A minibinder against a RES family NAD+ phosphorylase

The target is a RES family NAD+ phosphorylase from an unclassified Sediminibacterium, and the sequence shown may be only one domain of it. The binder is a single chain of 80 residues, mostly helical.

Target sequence: MILYRFAHHLFADDLTGTGAKLHGGRWNNIGTNVLYTSGTISLSLLEILVNAGSFEALQPFKLIQLTLPDTASKYQITTKNLKKNWQQDISYTQWMGTEILQEKKALVIECPSAIIPQESNFLLNPLHKDYAKIRMKEVSDFYFDERLFPLVNR

Starting binder sequence: YREVREAVIREVRFLRDNPGELSDEEVEEVVELLREFVIILQEGELSDEEDEDAFELIKELHKLLRDQYGVSFVEVFLGI

Folding the sequences together gives this model.
Amino acid sequence: MILYRFAHHLFADDLTGTGAKLHGGRWNNIGTNVLYTSGTISLSLLEILVNAGSFEALQPFKLIQLTLPDTASKYQITTKNLKKNWQQDISYTQWMGTEILQEKKALVIECPSAIIPQESNFLLNPLHKDYAKIRMKEVSDFYFDERLFPLVNR
Amino acid sequence: YREVREAVIREVRFLRDNPGELSDEEVEEVVELLREFVIILQEGELSDEEDEDAFELIKELHKLLRDQYGVSFVEVFLGI
């Protein structure tokens, strides 16, 4: 399967998940390595846009394509596994993802996107024994259309 | 909710005071109690204060079961 992520060009080949370890993310506590990816380029773009401070802040970012073997171990979190207000409770989702990651039984955790819950993000677990099977397929320039940043976000 | 919450509190206290003393069958009974409490949280009928209390108790009970008996998070919360 092919997964997508945006990363600053200085860290485009860094698959350690150290950024999430240092800062925490939607599905991980500070201290737990994880690499965040999305099932589509468009969702990956939306995920970085909601955190961008400006159009200029995105200019150094590259589009990264990763491949996983079809036999990769995967767990799925669905909205049925979550409390109803999970999108507004980051400590709850951080706990959930951290516990699953620390069990190290799956290479990939499929999670609903907090932006578009009908679509999935994919957490890649650097702590899993098969992590070395993940391959960087491509690192490419991406043109960020200026219309993605209205006057309010200037 | 109140009855399950009080049972969870009793089990948390027992596990803290008596580490490693449960039989396999007793562990399964406590895991089923934990699953019942998780369902209550997932149903979303709790006040904000009750939601936070339930979340903290669920975290603590699971931590004790994991640390003392190796209870899997994924088996309890994802049903795998």

Structures and outcomes alike are computed: a structure prediction model scores the interface of each variant, and nothing here is measured. Whether any of these designs really binds is unknown.

Q: How does the starting design sit on the target?

A: In the model, the binder's helices 2, 3 and 4 face a target surface made of a strand (Tyr75 to Ile77), a lysine-rich stretch (Lys80 to Asn85) and a helix running from Ser91 to Glu103. On helix 2 of the binder, Leu41 rests on target Lys83, the side chain of Gln42 hydrogen-bonds to the backbone of Asn81, and the backbone of Glu43 bonds to Lys84. On helix 3, Asp51 forms a salt bridge with Lys83, though it also lies near the like-charged Asp89. Phe55 packs against Ser91, Tyr92 and Trp95, Ile58 and Lys59 lie against Trp95, and Arg66 pairs with Glu99. The loop residue Ser72 bonds to Glu103. On helix 4, Phe73 covers Trp95, Met96, Glu99 and Ile100 while its backbone bonds to Glu103. Val74 touches Tyr75 and Ile100, Phe77 meets Trp95, and Leu78 meets Asn81 and Ile100. Near the end of the chain, Ile80 packs on Tyr75. This design is the first current lead.

Q: What happens with aspartate in place of Glu43, tyrosine in place of Asp51 and tyrosine in place of Phe73?

A: This variant is strongly disfavored by the calculation, and the starting design stays the current lead. Asp43 loses the backbone bond to target Lys84. Tyr51 still packs on Lys83 and hydrogen-bonds to Lys83 and Asp89, but the salt bridge is gone. Tyr73 keeps every contact Phe73 had. Losing the negative charge opposite Lys83 may be part of the cost, though the three replacements are not separated.

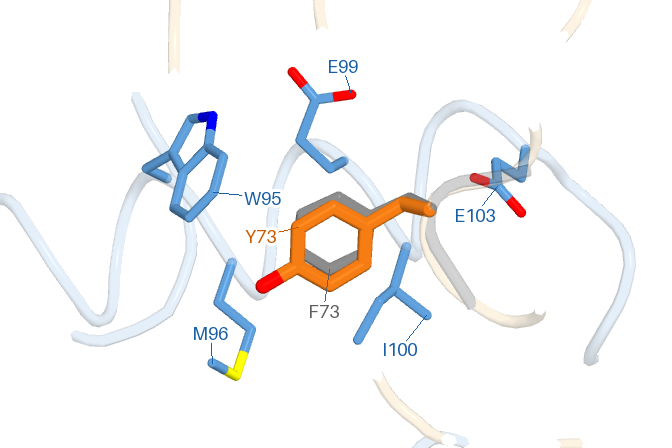
Tyrosine in place of Phe73, with the old side chain in gray, the new one in orange and target residues Trp95, Met96, Glu99, Ile100 and Glu103 in blue. Each close-up shows one of several predicted models, with close polar atoms joined by dashes; a bond that most other predictions lack is treated as absent in the text.

Q: And alanine in place of Glu43, alanine in place of Lys63 and arginine in place of Val74?

A: Predicted binding is greatly reduced, so the lead does not change. Ala43 keeps the backbone bond to Lys84, and position 63 has no steady target contact before or after. Arg74 still reaches Tyr75, now with a hydrogen bond as well, but it leaves Ile100 and lies against Lys105. The bond from the binder's Ser72 to Glu103 also disappears. A plausible reason is that a charged side chain suits the greasy spot beside Ile100 poorly.

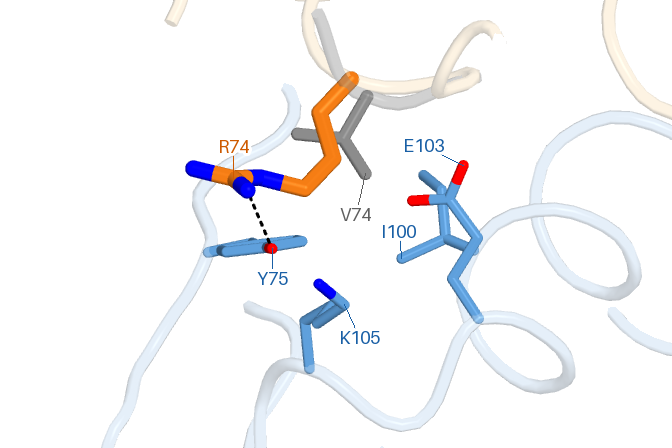
Arginine in place of Val74, shown with target residues Tyr75, Ile100, Glu103 and Lys105.

Q: How does the lead respond to arginine in place of Gln42 and alanine in place of Ile58?

A: The pair is predicted to be deleterious, and the starting design remains in front. Arg42 packs on target Asn81, Leu82 and Lys83 but loses the side-chain bond to the backbone of Asn81. Ala58 no longer has a steady contact, where Ile58 packed on Trp95. Alanine is probably too small to cover that ring, but the result belongs to both replacements together.

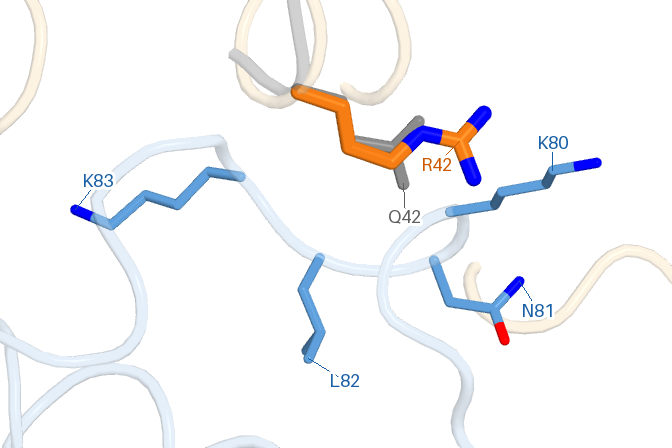
Arginine in place of Gln42, near target residues Lys80, Asn81, Leu82 and Lys83.

Q: What if alanine in place of Ile58 is combined with arginine in place of Val74?

A: The modelled interaction gets much weaker, and the lead is kept. The model does not settle on a placement it trusts, so the new contacts cannot be read. What is at stake is known from the lead: Ile58 on Trp95, and Val74 on Tyr75 and Ile100. Both replacements take greasy bulk away from that surface, which may be why the pose is lost.

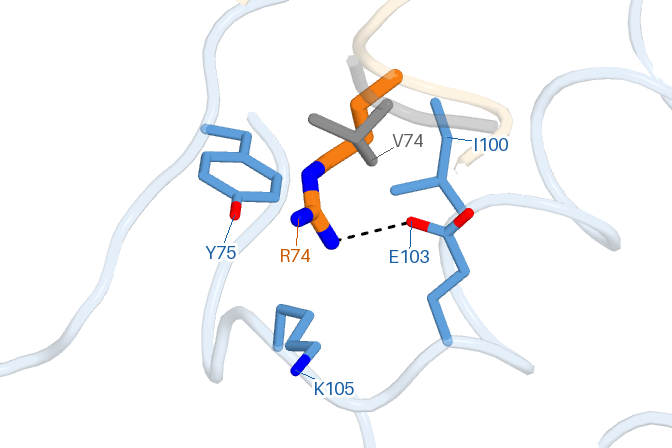
Arginine in place of Val74 in this second combination, with target residues Tyr75, Ile100, Glu103 and Lys105.

Q: Does the interface accept glycine in place of Gln42 and methionine in place of Phe55?

A: The calculation disfavors this variant, and the lead stands. Gly42 has no side chain to bond to the backbone of Asn81; instead its own backbone bonds to that of Lys84. Met55 still packs on Tyr92 and Trp95 but drops Ser91. The missing side-chain bond at position 42 is one likely cost, and the change at position 55 may be another.

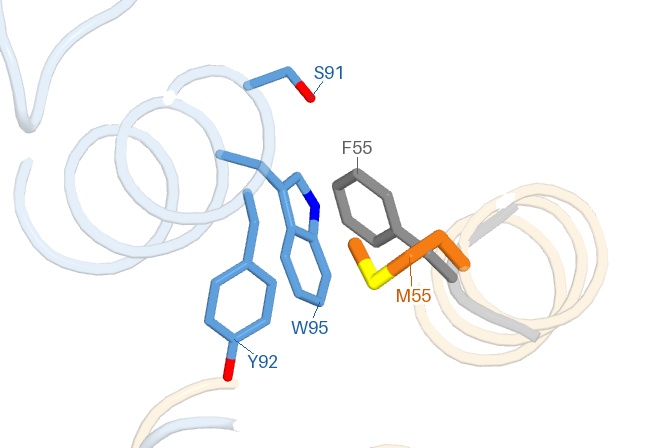
Methionine in place of Phe55, beside target residues Ser91, Tyr92 and Trp95.

Q: What do proline in place of Asp24 and glutamine in place of Ile80 do?

A: Predicted binding is essentially unchanged, and the starting design is retained. Position 24, on helix 2, has no steady target contact with either residue. Gln80 still packs on Tyr75, and its side chain adds a hydrogen bond to the backbone of Gln76. The contacts do not explain why this extra bond brings no visible gain.

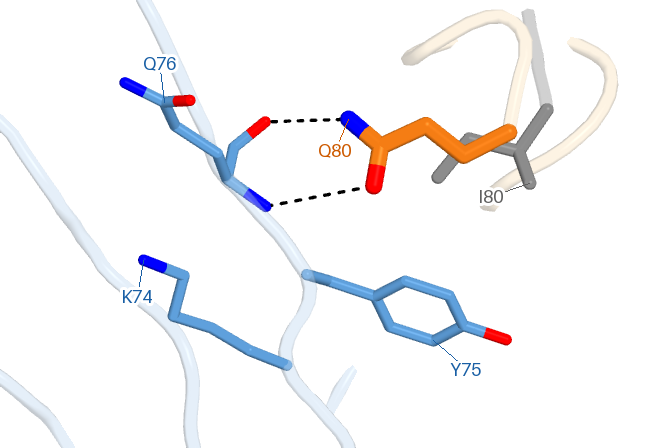
Glutamine in place of Ile80, with target residues Lys74, Tyr75 and Gln76.

Q: And phenylalanine in place of His62, together with glutamine in place of Ile80?

A: This variant is favored by the calculation and becomes the current lead, so Phe62 and Gln80 are carried forward. On helix 3, His62 only grazed target Glu99, whereas Phe62 packs against it. Gln80 again sits on Tyr75 and bonds to the backbone of Gln76. Since Gln80 alongside Pro24 changed nothing, the larger contact surface of Phe62 may matter more, but Pro24 could have hidden a benefit.

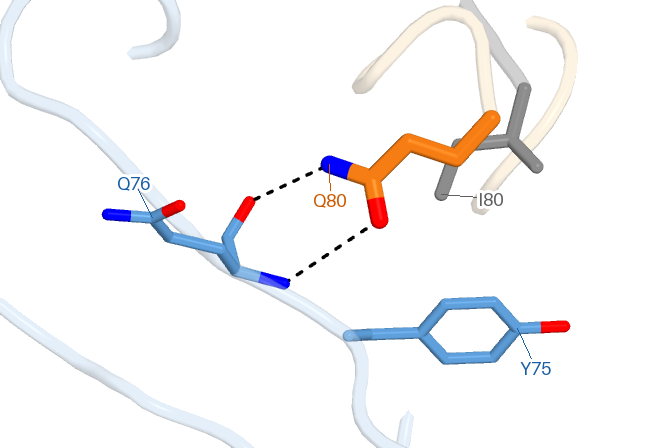
Glutamine in place of Ile80, this time alongside Phe62, with target residues Tyr75 and Gln76.

Q: How does the new lead take glutamate in place of Gln42 and isoleucine in place of Phe73?

A: The pair is expected to hurt, and the lead stays as it was. Glu42 still packs on Lys83 but loses the bond to the backbone of Asn81. Ile73 keeps Trp95, Glu99, Ile100 and the backbone bond to Glu103, adds packing on Glu103 and gives up Met96. Around it, Val74 and Leu78 lose Ile100 and Gln80 loses Tyr75, while Phe62 gains Trp95 and Phe77 gains Met96. Isoleucine lacks the broad aromatic ring of phenylalanine, which may loosen this patch.

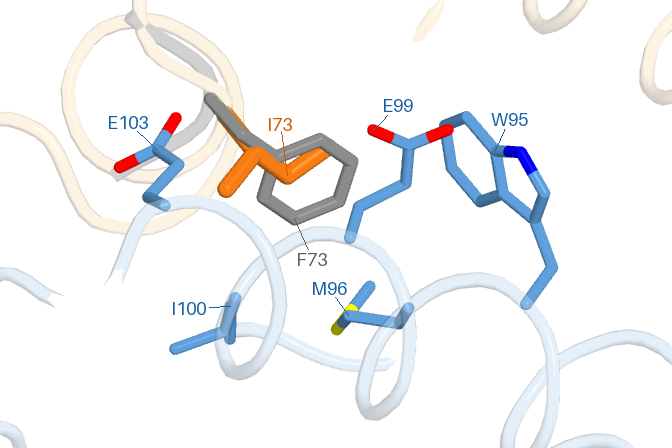
Isoleucine in place of Phe73, with target residues Trp95, Met96, Glu99, Ile100 and Glu103.

Q: What follows from tryptophan in place of Phe55, valine in place of Ile58 and valine in place of Phe77?

A: Together they are predicted to be highly deleterious, and the lead holds. Trp55 keeps Tyr92 and Trp95 but exchanges Ser91 for Lys83. Val58 still packs on Trp95, while Val77 hardly reaches it. Leu41 loses Lys83, and Leu78 shifts from Ile77 and Asn81 to Tyr75 and Met96. Gln80 gains a bond to Tyr75. Valine is much smaller than phenylalanine, so a gap at position 77 is a reasonable suspect, though not an isolated one.

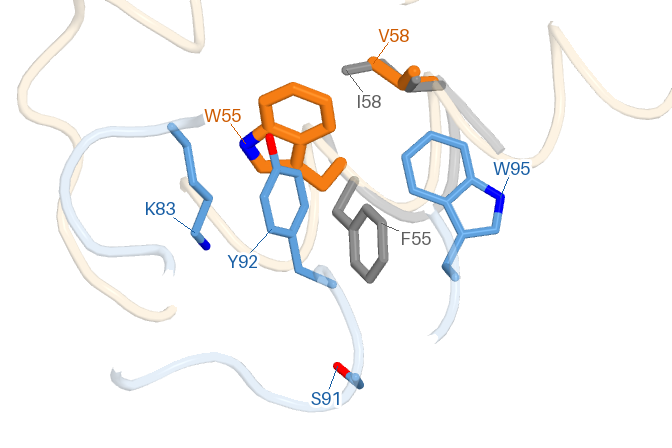
Tryptophan in place of Phe55 and valine in place of Ile58, with target residues Lys83, Ser91, Tyr92 and Trp95.

Q: Does anything change with alanine in place of Val30 and glutamate in place of Asp48?

A: The two are predicted to be neutral, and the lead is not replaced. Val30 on helix 2 and Asp48 on helix 3 have no steady target contact, and neither do Ala30 and Glu48. With both positions away from the interface, little effect is to be expected.

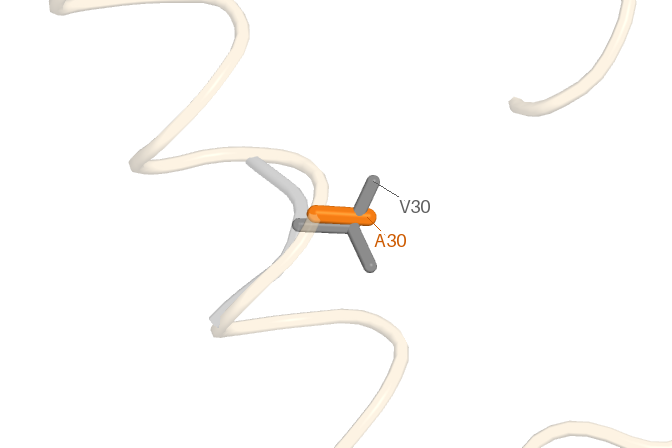
Alanine in place of Val30, where no target residue is close enough to be drawn.

Q: What about methionine in place of Leu41, lysine in place of Glu43 and isoleucine in place of Phe55?

A: The modelled interaction gets far weaker, and the lead is unchanged. Met41 keeps Lys83 and also reaches Tyr92. Lys43 loses the slight touch Glu43 had on Lys84. Ile55 holds Tyr92 and gains Lys83 but lets go of Ser91 and Trp95, and Gln42 no longer packs on Lys83. Losing the aromatic ring that lay against Trp95 may account for much of the drop, though three replacements share it.

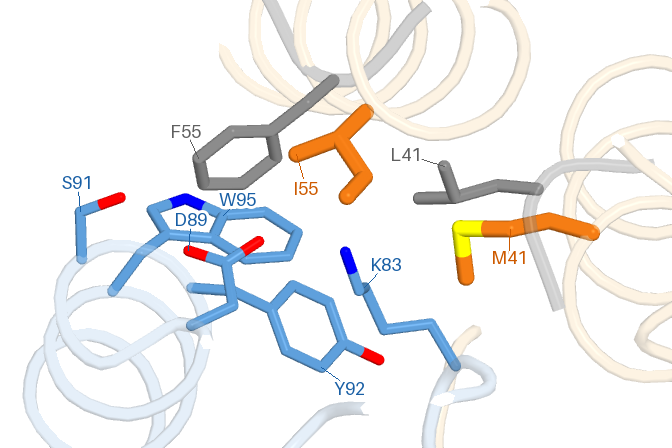
Isoleucine in place of Phe55 and methionine in place of Leu41, with target residues Lys83, Asp89, Ser91, Tyr92 and Trp95.

Q: And methionine in place of Leu41, tyrosine in place of Phe55 and lysine in place of Val74?

A: The calculation strongly disfavors this combination, so the lead survives. Met41 again packs on Lys83 and Tyr92. Tyr55 keeps Tyr92 and Trp95, and its side chain bonds to the backbone of Ser91. Lys74 retains Tyr75 but loses Ile100. Elsewhere, Ser72 loses its bond to Glu103, Gln42 its packing on Lys83 and Leu78 its hold on Ile100, while Phe62 gains Trp95 and Leu78 gains Tyr75. As with Arg74, a charge beside Ile100 is a likely contributor.

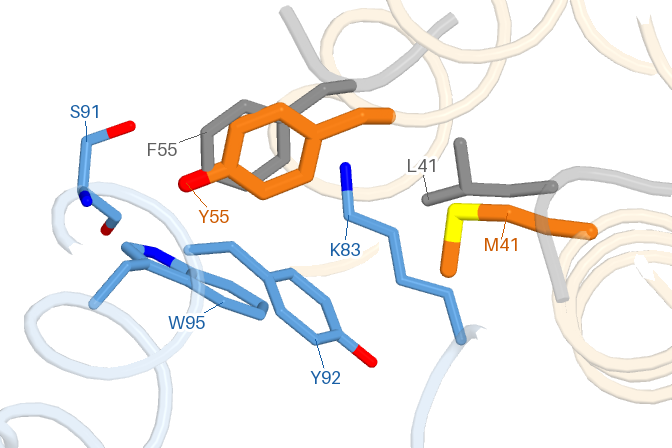
Tyrosine in place of Phe55 and methionine in place of Leu41, with target residues Lys83, Ser91, Tyr92 and Trp95.

Q: How do asparagine in place of Leu41, tyrosine in place of Phe62 and glutamate in place of Gln80 fare?

A: Predicted binding is reduced, and the lead remains. Asn41 scarcely touches Lys83, and Tyr62 only brushes Glu99 and Glu103 where Phe62 packed on Glu99. Glu80 stays on Tyr75 but loses the bond to the backbone of Gln76. Gln42 gains Leu82 and Asp51 gains packing on Lys83, evidently without making up the difference. Weaker packing at positions 41 and 62 is a fair inference for the loss.

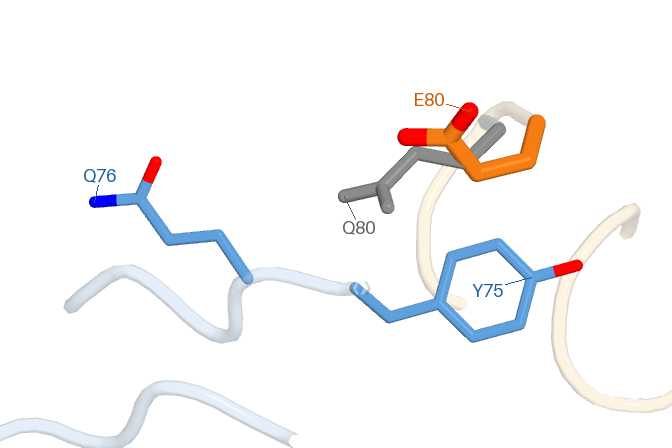
Glutamate in place of Gln80, with target residues Tyr75 and Gln76.

Q: What is the effect of phenylalanine in place of Ile58, threonine in place of Phe77 and valine in place of Gln80?

A: A large loss is predicted, and the lead is kept. Phe58 still packs on Trp95. Thr77 leaves Trp95 and just grazes Asn81, and Val80 keeps Tyr75 without the bond to Gln76. Leu41 and Gln42 lose their packing on Lys83 and Phe62 loses Glu99, although Gln42 gains packing on Asn81 and a bond to the backbone of Lys80. Threonine is small and partly polar, so it probably cannot replace the ring at position 77.

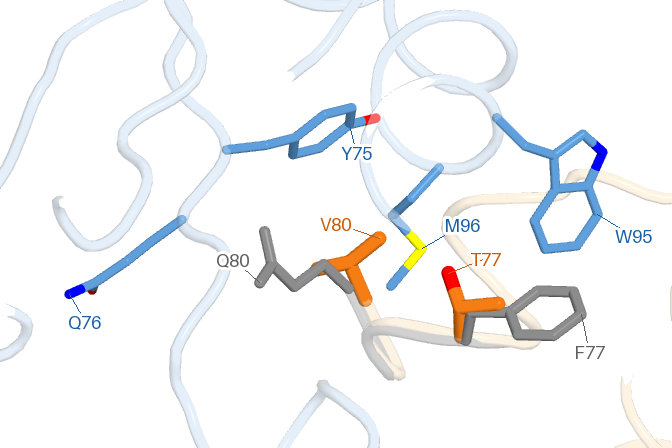
Valine in place of Gln80 and threonine in place of Phe77, with target residues Tyr75, Gln76, Trp95 and Met96.

Q: Can methionine stand in place of Lys59, and lysine in place of Arg66?

A: The change is predicted to be neutral, and the lead stays put. Met59 packs on Trp95 as Lys59 did, and Lys66 keeps the salt bridge with Glu99. Asp51 gains packing on Lys83 and Phe62 gains Trp95, while Gln42 loses Lys83. Preserving the main contact at each changed position fits the flat result.

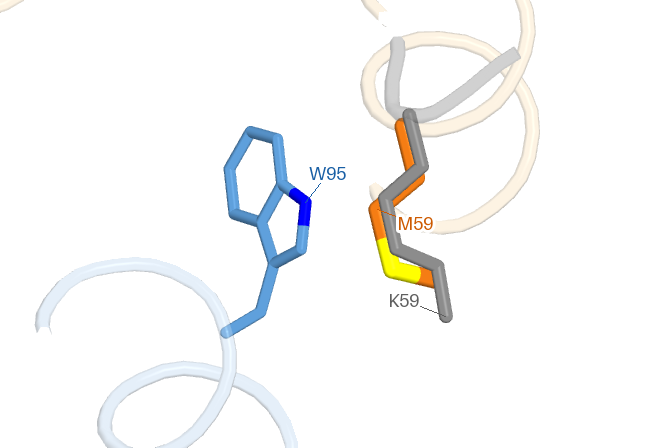
Methionine in place of Lys59, with target residue Trp95.

Q: What do phenylalanine in place of Tyr1, arginine in place of Gln42 and alanine in place of Glu43 bring?

A: The three together are expected to help, and this variant becomes the current lead, carrying Phe1, Arg42 and Ala43 forward. Position 1 has no steady target contact before or after. Arg42 keeps both the side-chain bond to the backbone of Asn81 and the packing on Lys83, and adds packing on Asn81. Ala43 only skims Lys84, as Glu43 did. The longer arginine side chain is the clearest candidate for the gain, but it is not tested alone.

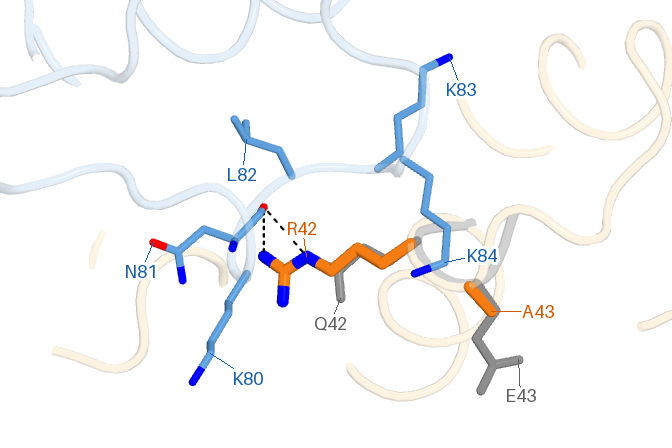
Arginine in place of Gln42 and alanine in place of Glu43, with target residues Lys80, Asn81, Leu82, Lys83 and Lys84.

Q: How does this lead respond to serine in place of Phe55, glutamate in place of Lys59 and asparagine in place of Phe77?

A: Predicted binding falls sharply, and the lead is untouched. No trustworthy placement emerges, so the new contacts cannot be described. In the lead, all three positions pack on Trp95, and Phe55 also covers Ser91 and Tyr92. Exchanging two aromatic rings for small polar side chains probably strips away much of that cover.

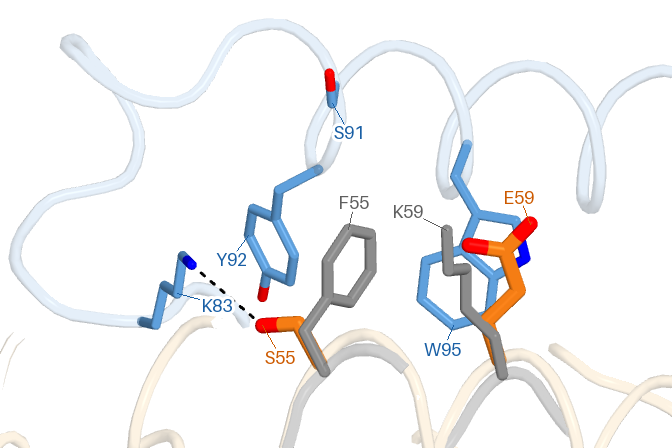
Serine in place of Phe55 and glutamate in place of Lys59, with target residues Lys83, Ser91, Tyr92 and Trp95.

Q: And aspartate in place of Glu32, glutamine in place of Arg42 and glutamate in place of Asp51?

A: This variant is disfavored by the calculation, and the lead is retained. Position 32 has no steady target contact either way. Gln42 keeps the bond to the backbone of Asn81 but loses the packing on Asn81 and Lys83. Glu51 keeps the salt bridge with Lys83 and packs on it too. The shorter reach of glutamine is the likeliest cost, though the three replacements are not separated.

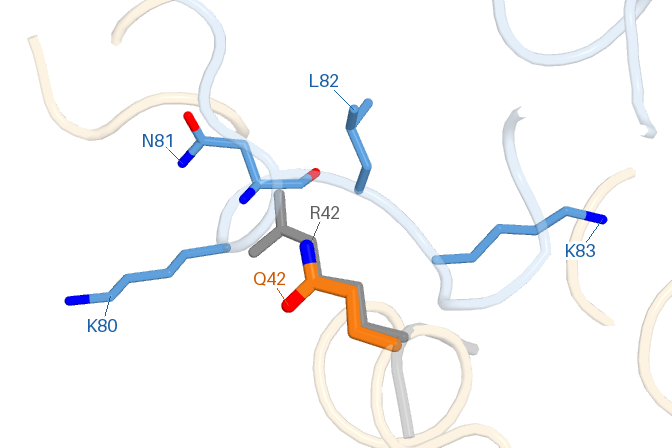
Glutamine in place of Arg42, with target residues Lys80, Asn81, Leu82 and Lys83.

Q: Which design finishes in front?

A: The best is the variant that brought in Phe1, Arg42 and Ala43 on top of Phe62 and Gln80. It is predicted to be far better than the starting design, with a confidently modelled interface.

Final binder sequence: FREVREAVIREVRFLRDNPGELSDEEVEEVVELLREFVIILRAGELSDEEDEDAFELIKELFKLLRDQYGVSFVEVFLGQ

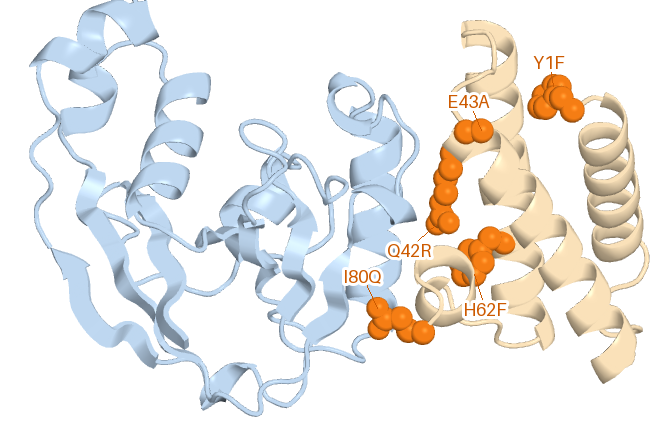
The whole final complex, with the target in pale blue, the binder in pale orange and the side chains that differ from the start as orange spheres.

Q: What does this target want from a binder?

A: The predictions favor an aromatic, greasy patch over target Trp95 and its neighbors. Phenylalanine is the best choice seen at binder positions 55, 73 and 77, and every substitute tried there belongs to a losing variant, though always in company. Position 74 calls for a small greasy side chain such as valine beside Ile100; arginine and lysine there go with large predicted losses each time. Isoleucine at 58 and leucine at 41 are also worth keeping, on less certain evidence.

Around that patch, charge and reach matter. An acid at position 51 can pair with Lys83, and arginine or lysine at 66 can pair with Glu99. Position 59 accepts lysine or methionine against Trp95. Position 42 appears to want a long side chain that both bonds to the backbone of Asn81 and packs nearby, which arginine does in the final design. Phenylalanine at 62 and glutamine at 80 arrive together in a favored variant, so their shares remain uncertain.

What to avoid, as far as the predictions show, is a charge beside Ile100, small or polar side chains facing Trp95, and the loss of several packing contacts at once. Positions without target contact, such as 30 and 48, leave more freedom.